Reading a minibinder interface on a Pseudomonas protein

The target is a Pseudomonas protein, or one domain of it, from the polyketide cyclase/dehydrase and lipid transport family. All structures and outcomes here are computed predictions, untested by experiment.

Target sequence: MPTLQITTLIPGRKPEDVLEFCLEGINFPKIFPERITPLGHVDLSLLRIEAGRQFRFRHWMFNVIPMNWTVVIREVGEMHFIDEMLKGPMRAFRHEHRVAAGEGGTLYTDRVTYSALGGAPLEWLLVNGYMRRIFEARHRNMLELLK

The starting design is a helical minibinder of 87 residues: MTKEERQKKNMEVFNTLPDDVKRLALSILKMMLDAMDLSMALKAAAEASGDEEEYGISSYISLEDPSNREYYEDLLALYDEGSRQMQ

Structure prediction before any mutation:
């Protein structure tokens, strides 16, 4: 199962403030580089990431292909939280969000472990580059919003 | 990893596939490239009509973004060379 890990220094922000930004549900669509729409009767401005909570949303791949996801928050700690796909277009998808103090700011890390259909060669050709593009763009969006 | 190294690695992985799986991979790559092309066309149409704010136009694909351009070029290079080999 491939693991993607990307770390970015967010200048001038404390780790607890960056984590708090990520824990507010309204911010997920703001940093994700492709359109996200919630499913069901959900007010994102009131939605907070909490252990055991499930979220249903539509991800618009390339902004044109709708894919439905159900994720669950597996744990929320002082410096991290973890979500996992229960239902969606992957065979497996587990996402750790982690913060740590860095020089002049916060080191923010996304660590994603995933498995796609079709086996490892197709996963490499069709999925791995896409994942890297998405999370690199996510980090640039976070830098912009948290500057 | 350089662009050349990455594209060479992609072809090495593609060449490990059985012919049936190569054809499936090429079909999926074509669909992905077409979806990116469509996203770019929708962005251009939204800009021309002044509907940019309504559709969140910054979320459409733009090749001015280096990660989008690099990704698109990698998919295209793989599709072009893979298709040529399967002729």
């Amino acid at each position: 199962m491939p693991t993607l890990q990307i770390t970015t220094l967010i200048p001038g922000r404390k780790p607890e403030d960056v984590l708090e930004f990520c824990l507010e549900g309204i911010n997920f669509p703001k940093i994700f580089p492709e359109r996200i729409t919630p499913l069901g009767h959900v007010d994102l401005s009131l939605l907070r990431i909490e252990a055991g909570r499930q979220f249903r949303f539509r991800h618009w791949m390339f902004n044109v292909i709708p894919m439905n996801w159900t994720v669950v928050i597996r744990e929320v700690g002082e410096m991290h939280f973890i979500d996992e796909m229960l239902k969606g277009p992957m065979r497996a998808f587990r996402h750790e969000h982690r913060v740590a103090a860095g020089e002049g700011g916060t080191l923010y890390t996304d660590r994603v472990t995933y498995s796609a259909l079709g086996g490892a060669p197709l996963e490499w050709l069709l999925v791995n580059g896409y994942m890297r593009r998405i999370f690199e763009a996510r980090h640039r969006n976070m830098l912009e919003l948290l500057k | 990893m350089t662009k050349e190294e990455r594209q060479k690695k992609n072809m090495e992985v593609f060449n490990t596939l059985p012919d049936d799986v190569k054809r499936l991979a090429l079909s999926i790559l074509k669909m992905m490239l077409d979806a990116m092309d469509l996203s770019m066309a929708l962005k251009a149409a939204a800009e021309a009509s002044g509907d940019e704010e309504e559709y969140g136009i910054s979320s459409y694909i733009s090749l001015e973004d280096p990660s989008n351009r690099e990704y698109y070029e990698d998919l295209l290079a793989l599709y072009d060379e893979g298709s040529r080999q399967m002729q």

Binder helices 1 and 2 cover a hydrophobic helical patch on the target, made of P121, L122, W124, L125 and L126. Helix 2 continues across target F62, V64 and I65, while helix 4 and the loop before it meet target R133 and R140. Each round alters the current lead, initially this design, and is judged against it.

Round 1. Does N to D at position 68, in helix 4, undermine what the current lead does well?

Prediction: Yes, severely. Binder N68 hydrogen-bonds to target R133. Aspartate might seem a natural partner for arginine, but the variant cannot be placed on the target with confidence.

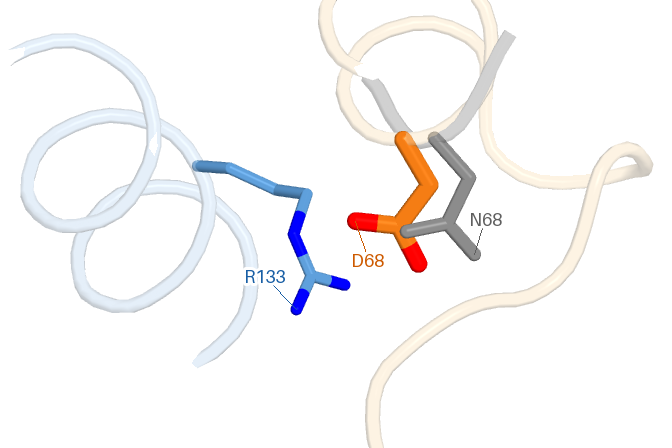
N to D at position 68 beside target R133, with the old side chain gray, the new one orange and target residues blue. Only one of the repeated predictions is pictured each time, with dashes for its possible hydrogen bonds; the discussion ignores those that don't recur across predictions.

Round 2. How does S to K at position 59, in helix 3, affect complex formation?

Prediction: It is favoured. The serine uses its backbone to hydrogen-bond to target N63. Lysine hydrogen-bonds to the backbone of target P29 and F32 and lies against E34 and N63, so its length and positive tip probably reach partners that serine cannot. K59 is carried forward.

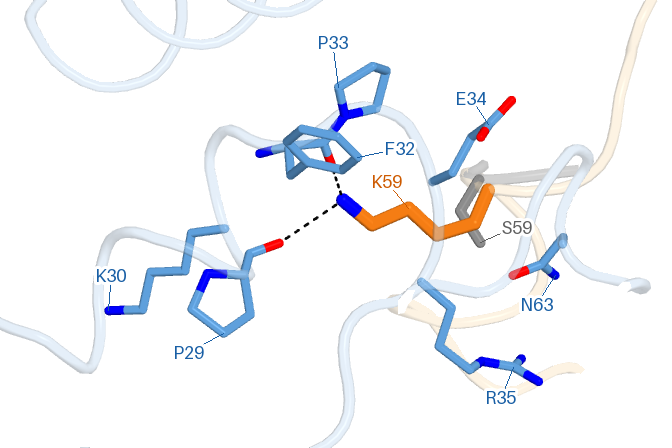
S to K at position 59 among target P29, F32, E34 and N63.

Round 3. Is binding impaired by L to A at position 29 with L to M at position 78?

Prediction: Yes, it is impaired. Binder L29, in helix 2, rests on target L126, and L78, in helix 4, on target L125. Neither new residue keeps a steady contact, and the binder docks differently. Lost hydrophobic packing is a likely cause, though the blame cannot be divided.

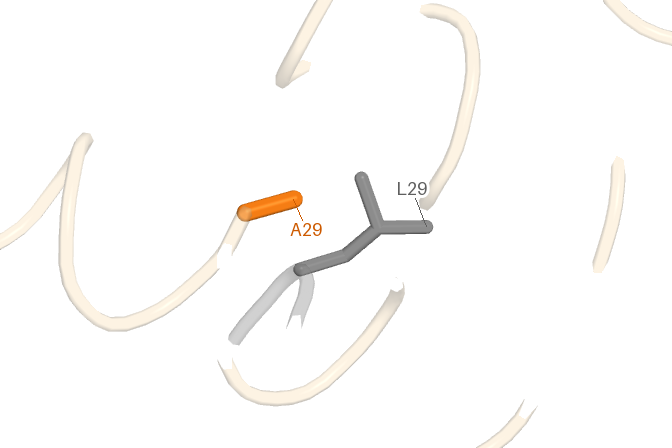
L to A at position 29, with no target residue near enough to draw.

Round 4. Do A to V at position 25 and M to F at position 31, both in helix 2, undermine the current lead?

Prediction: No, they build on it. Binder A25 only grazes target L122 and L126, whereas valine packs against L122. Binder M31 has no lasting contact, whereas phenylalanine meets target I65. Target L122 also gains binder L17 and loses V21. Better coverage of nonpolar surface plausibly explains the gain, but neither replacement can take sole credit. Both join the current lead.

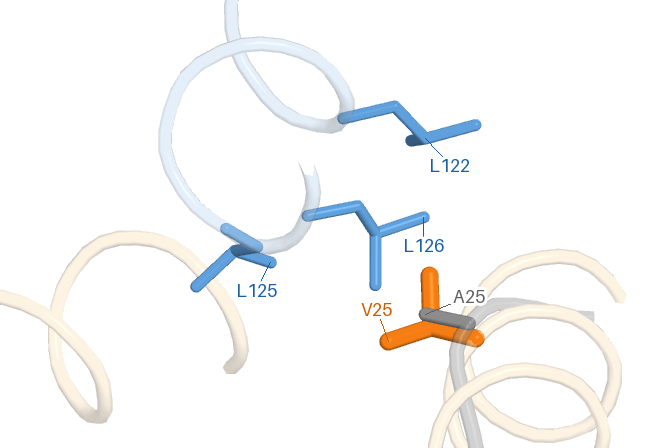
A to V at position 25 near target L122, L125 and L126.

Round 5. What does V to A at position 13, in helix 1, do to complex formation?

Prediction: It is strongly disfavoured. Valine nestles among target P121, W124 and L125, while alanine merely brushes W124 and L125. Binder K9 also loses target W124, and binder L17 and V25 lose L122, suggesting that this valine seats its neighbours too.

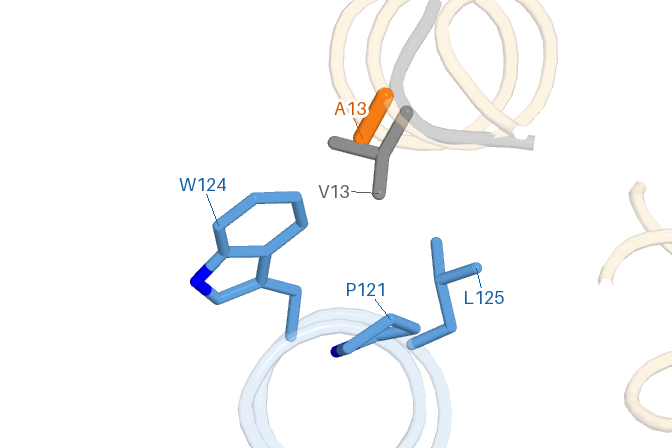
V to A at position 13 against target P121, W124 and L125.

Round 6. Is binding impaired by G to E at position 56 with N to D at position 68?

Prediction: Yes, greatly. Binder G56, in helix 3, only skims target R35 and N63, and binder N68 bonds to R133. No reliable pose emerges for the variant. D68 fares badly alone, so this says little about the glutamate.

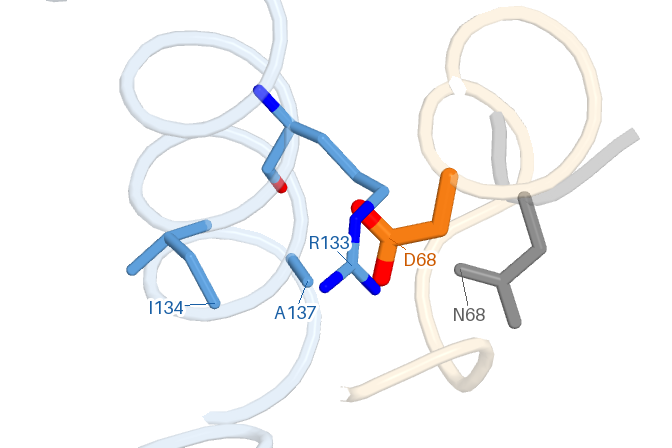
N to D at position 68 near target R133, I134 and A137.

Round 7. Do S to R at position 58 and N to D at position 68 undermine the current lead?

Prediction: Yes, badly. Binder S58, in helix 3, has no stable contact to lose, but the asparagine that bonds to target R133 is gone again. The pose is uncertain, and the arginine's own effect remains unknown.

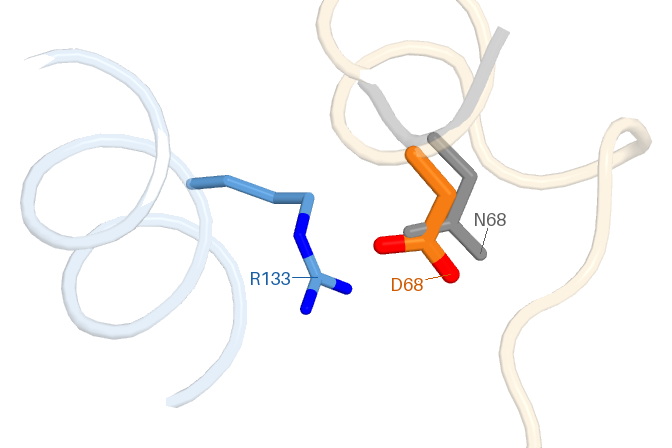
N to D at position 68 next to target R133.

Round 8. How do Y to L at position 71 and S to T at position 83, both in helix 4, affect complex formation?

Prediction: It is heavily disfavoured. Binder Y71 lies against target F62, G129, Y130 and R133, while S83 has no regular partner. The variant finds no dependable placement, and the loss of the well-packed ring is the likelier reason.

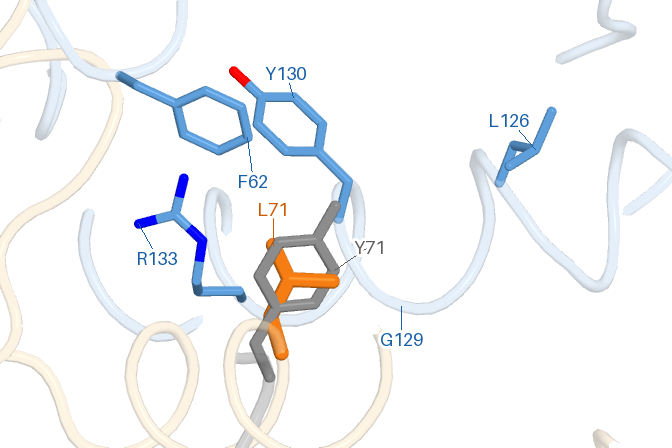
Y to L at position 71 among target F62, G129, Y130 and R133.

Round 9. Is binding impaired by Y to M at position 71?

Prediction: Yes, severely. The binder adopts another pose, with methionine against the target's P66, M67 and N68 instead of the tyrosine's site by F62 and Y130. A flexible hydrophobic chain apparently cannot stand in for the flat aromatic ring.

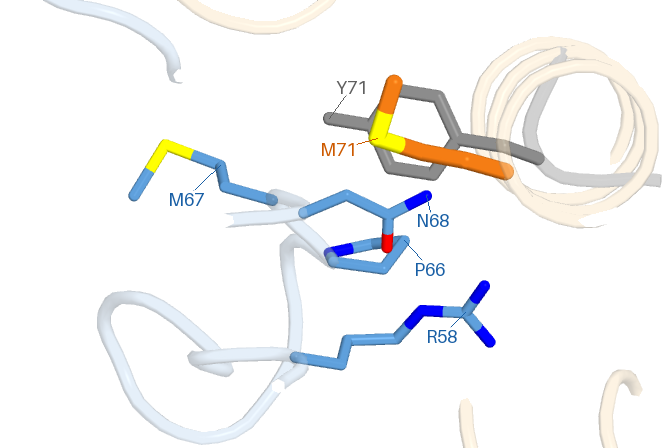
Y to M at position 71 with target R58, P66, M67 and N68.

Round 10. Do P to S at position 18 and S to D at position 27 undermine the current lead?

Prediction: No, the variant keeps pace. Neither position, in the first loop and helix 2 respectively, holds a steady target contact before or after, which probably explains the tolerance. The current lead stays.

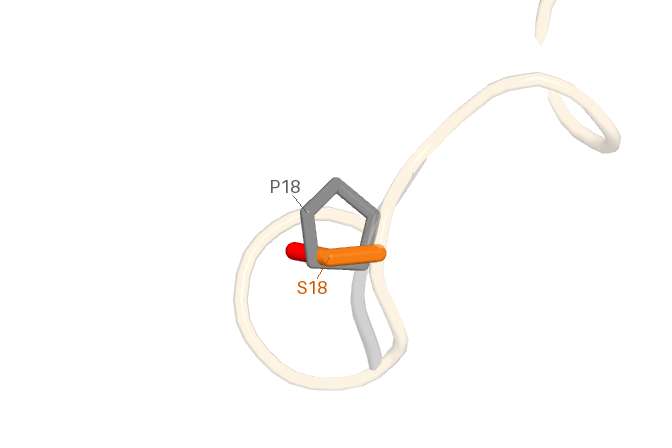
P to S at position 18, with no target residue close enough to show.

Round 11. What do N to S at position 10 and Y to L at position 71 do to complex formation?

Prediction: It is strongly disfavoured. Binder N10, in helix 1, hydrogen-bonds to target W124, but the shorter serine only grazes L125. Leucine keeps the tyrosine's partners, yet binder F14 loses target L125, and binder L17 and V25 lose L122. Either replacement could be responsible.

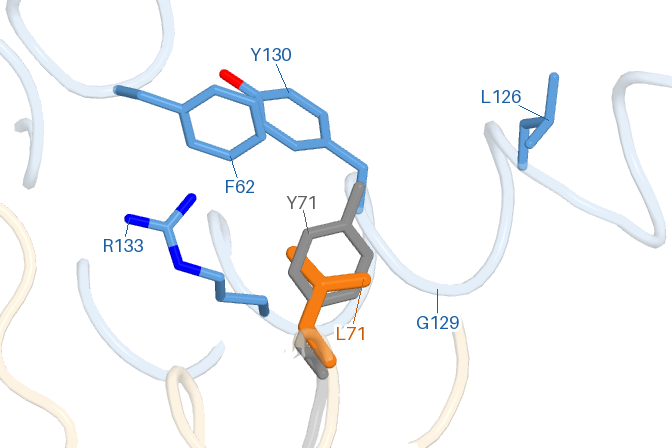
Y to L at position 71 beside target F62, G129, Y130 and R133.

Round 12. Is binding impaired by M to R at position 32 with K to H at position 59?

Prediction: Yes, greatly. Binder M32, in helix 2, packs against target F62, and K59 bonds to the backbone of target P29 and F32. The variant has no trustworthy pose. Arginine brings charge to a nonpolar contact and histidine lacks lysine's reach, so either may contribute.

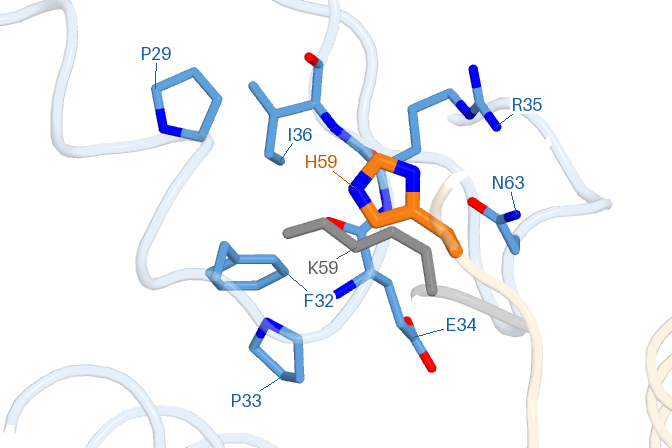
K to H at position 59 near target P29, F32, E34, R35 and N63.

Round 13. Do K to Y at position 59 and N to D at position 68 undermine the current lead?

Prediction: Yes, badly. The binder shifts, giving up the lysine's backbone bonds and the asparagine's bond to target R133. Tyrosine lands on target G88, P89 and L117, and aspartate just touches K87. With D68 present, the tyrosine cannot be judged separately.

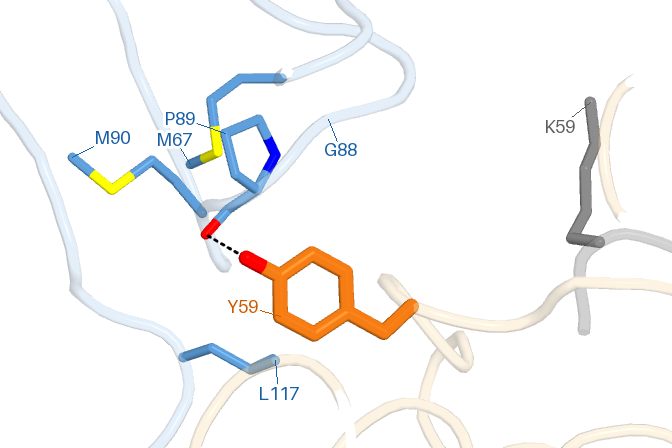
K to Y at position 59 with target G88, P89 and L117.

Round 14. How does N to D at position 68 alone affect complex formation, now that the current lead carries V25, F31 and K59?

Prediction: It is strongly disfavoured. A salt bridge to target R133 replaces the hydrogen bond, but binder F14, L17 and K59 lose contact with target L125, L122 and R35 respectively. An attractive charge pair need not improve the whole interface, and the local contacts do not explain why asparagine does so much better.

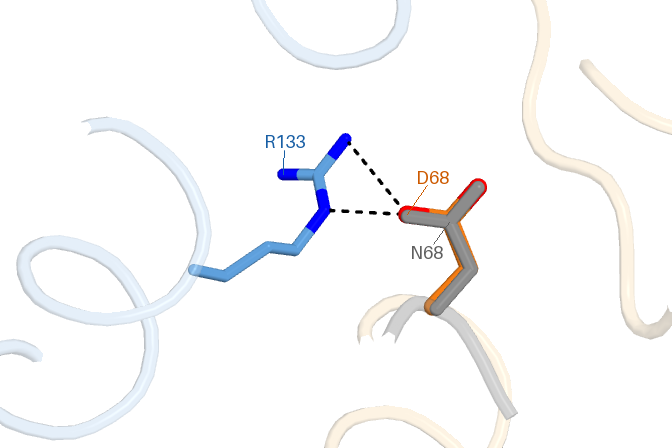
N to D at position 68 alongside target R133.

Round 15. Is binding impaired by Y to F at position 60 with S to H at position 67?

Prediction: Yes, it is impaired. In the loop after helix 3, phenylalanine keeps the tyrosine's contact with target N63 and adds V64. In helix 4, histidine leans on target R140 without the serine's hydrogen bond, and binder K59 loses target R35. The missing bond may outweigh the added packing, though neither replacement is tested alone.

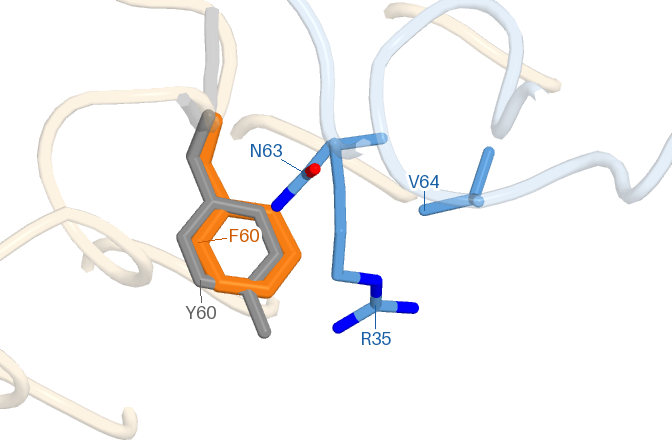
Y to F at position 60 near target R35, N63 and V64.

Round 16. Does S to T at position 83 undermine the current lead?

Prediction: No, it holds level. Neither residue steadily touches the target, which points to the replacement at position 71 as the trouble in round 8. The threonine is not kept.

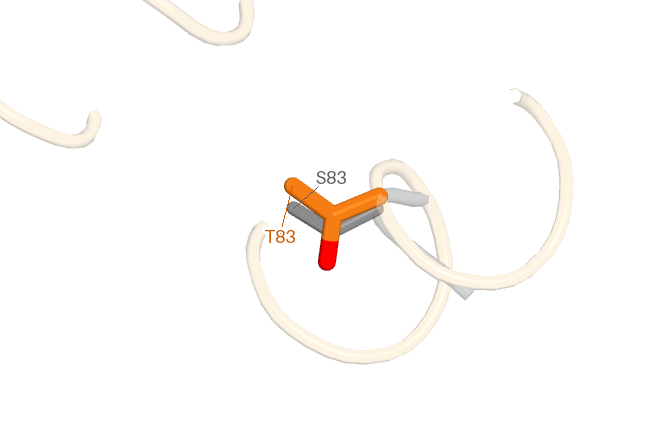
S to T at position 83, with no target residue within drawing range.

The best design overall comes from round 4 and carries V25, F31 and K59. It is predicted to bind better than the start, with a confidently modelled interface.

Final sequence: MTKEERQKKNMEVFNTLPDDVKRLVLSILKFMLDAMDLSMALKAAAEASGDEEEYGISKYISLEDPSNREYYEDLLALYDEGSRQMQ

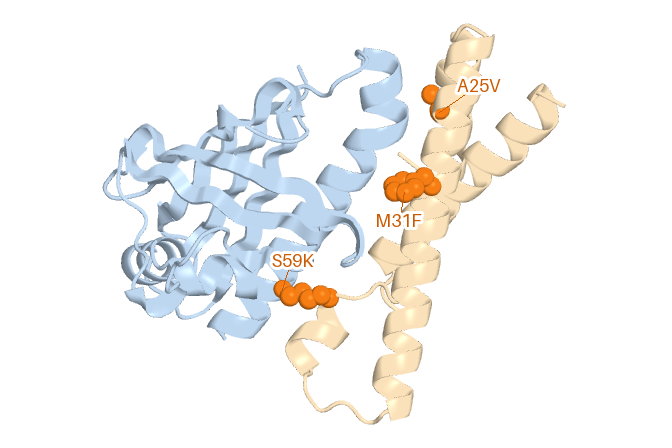
The final complex, with the target pale blue, the binder pale orange and the changed side chains as orange spheres.

For this target, the predictions favour full hydrophobic coverage of the patch from P121 to L126, through binder V13, F14, L17, V25, I28, L29 and L78. They likewise favour nonpolar side chains over target F62 and I65, as at binder F31 and M32, and an aromatic ring at position 71. Among the polar contacts, they favour a long, positive lysine at position 59 to reach the target backbone and a neutral asparagine at position 68 for target R133. Less certainly, they support keeping the hydrogen bonds from binder N10 to target W124 and from binder S67 to target R140.

They argue against shrinking position 13 to alanine, replacing Y71 with a nonaromatic chain, and placing aspartate at position 68, even where it forms a salt bridge. Positions 18, 27 and 83 tolerate the replacements tried, with no predicted gain.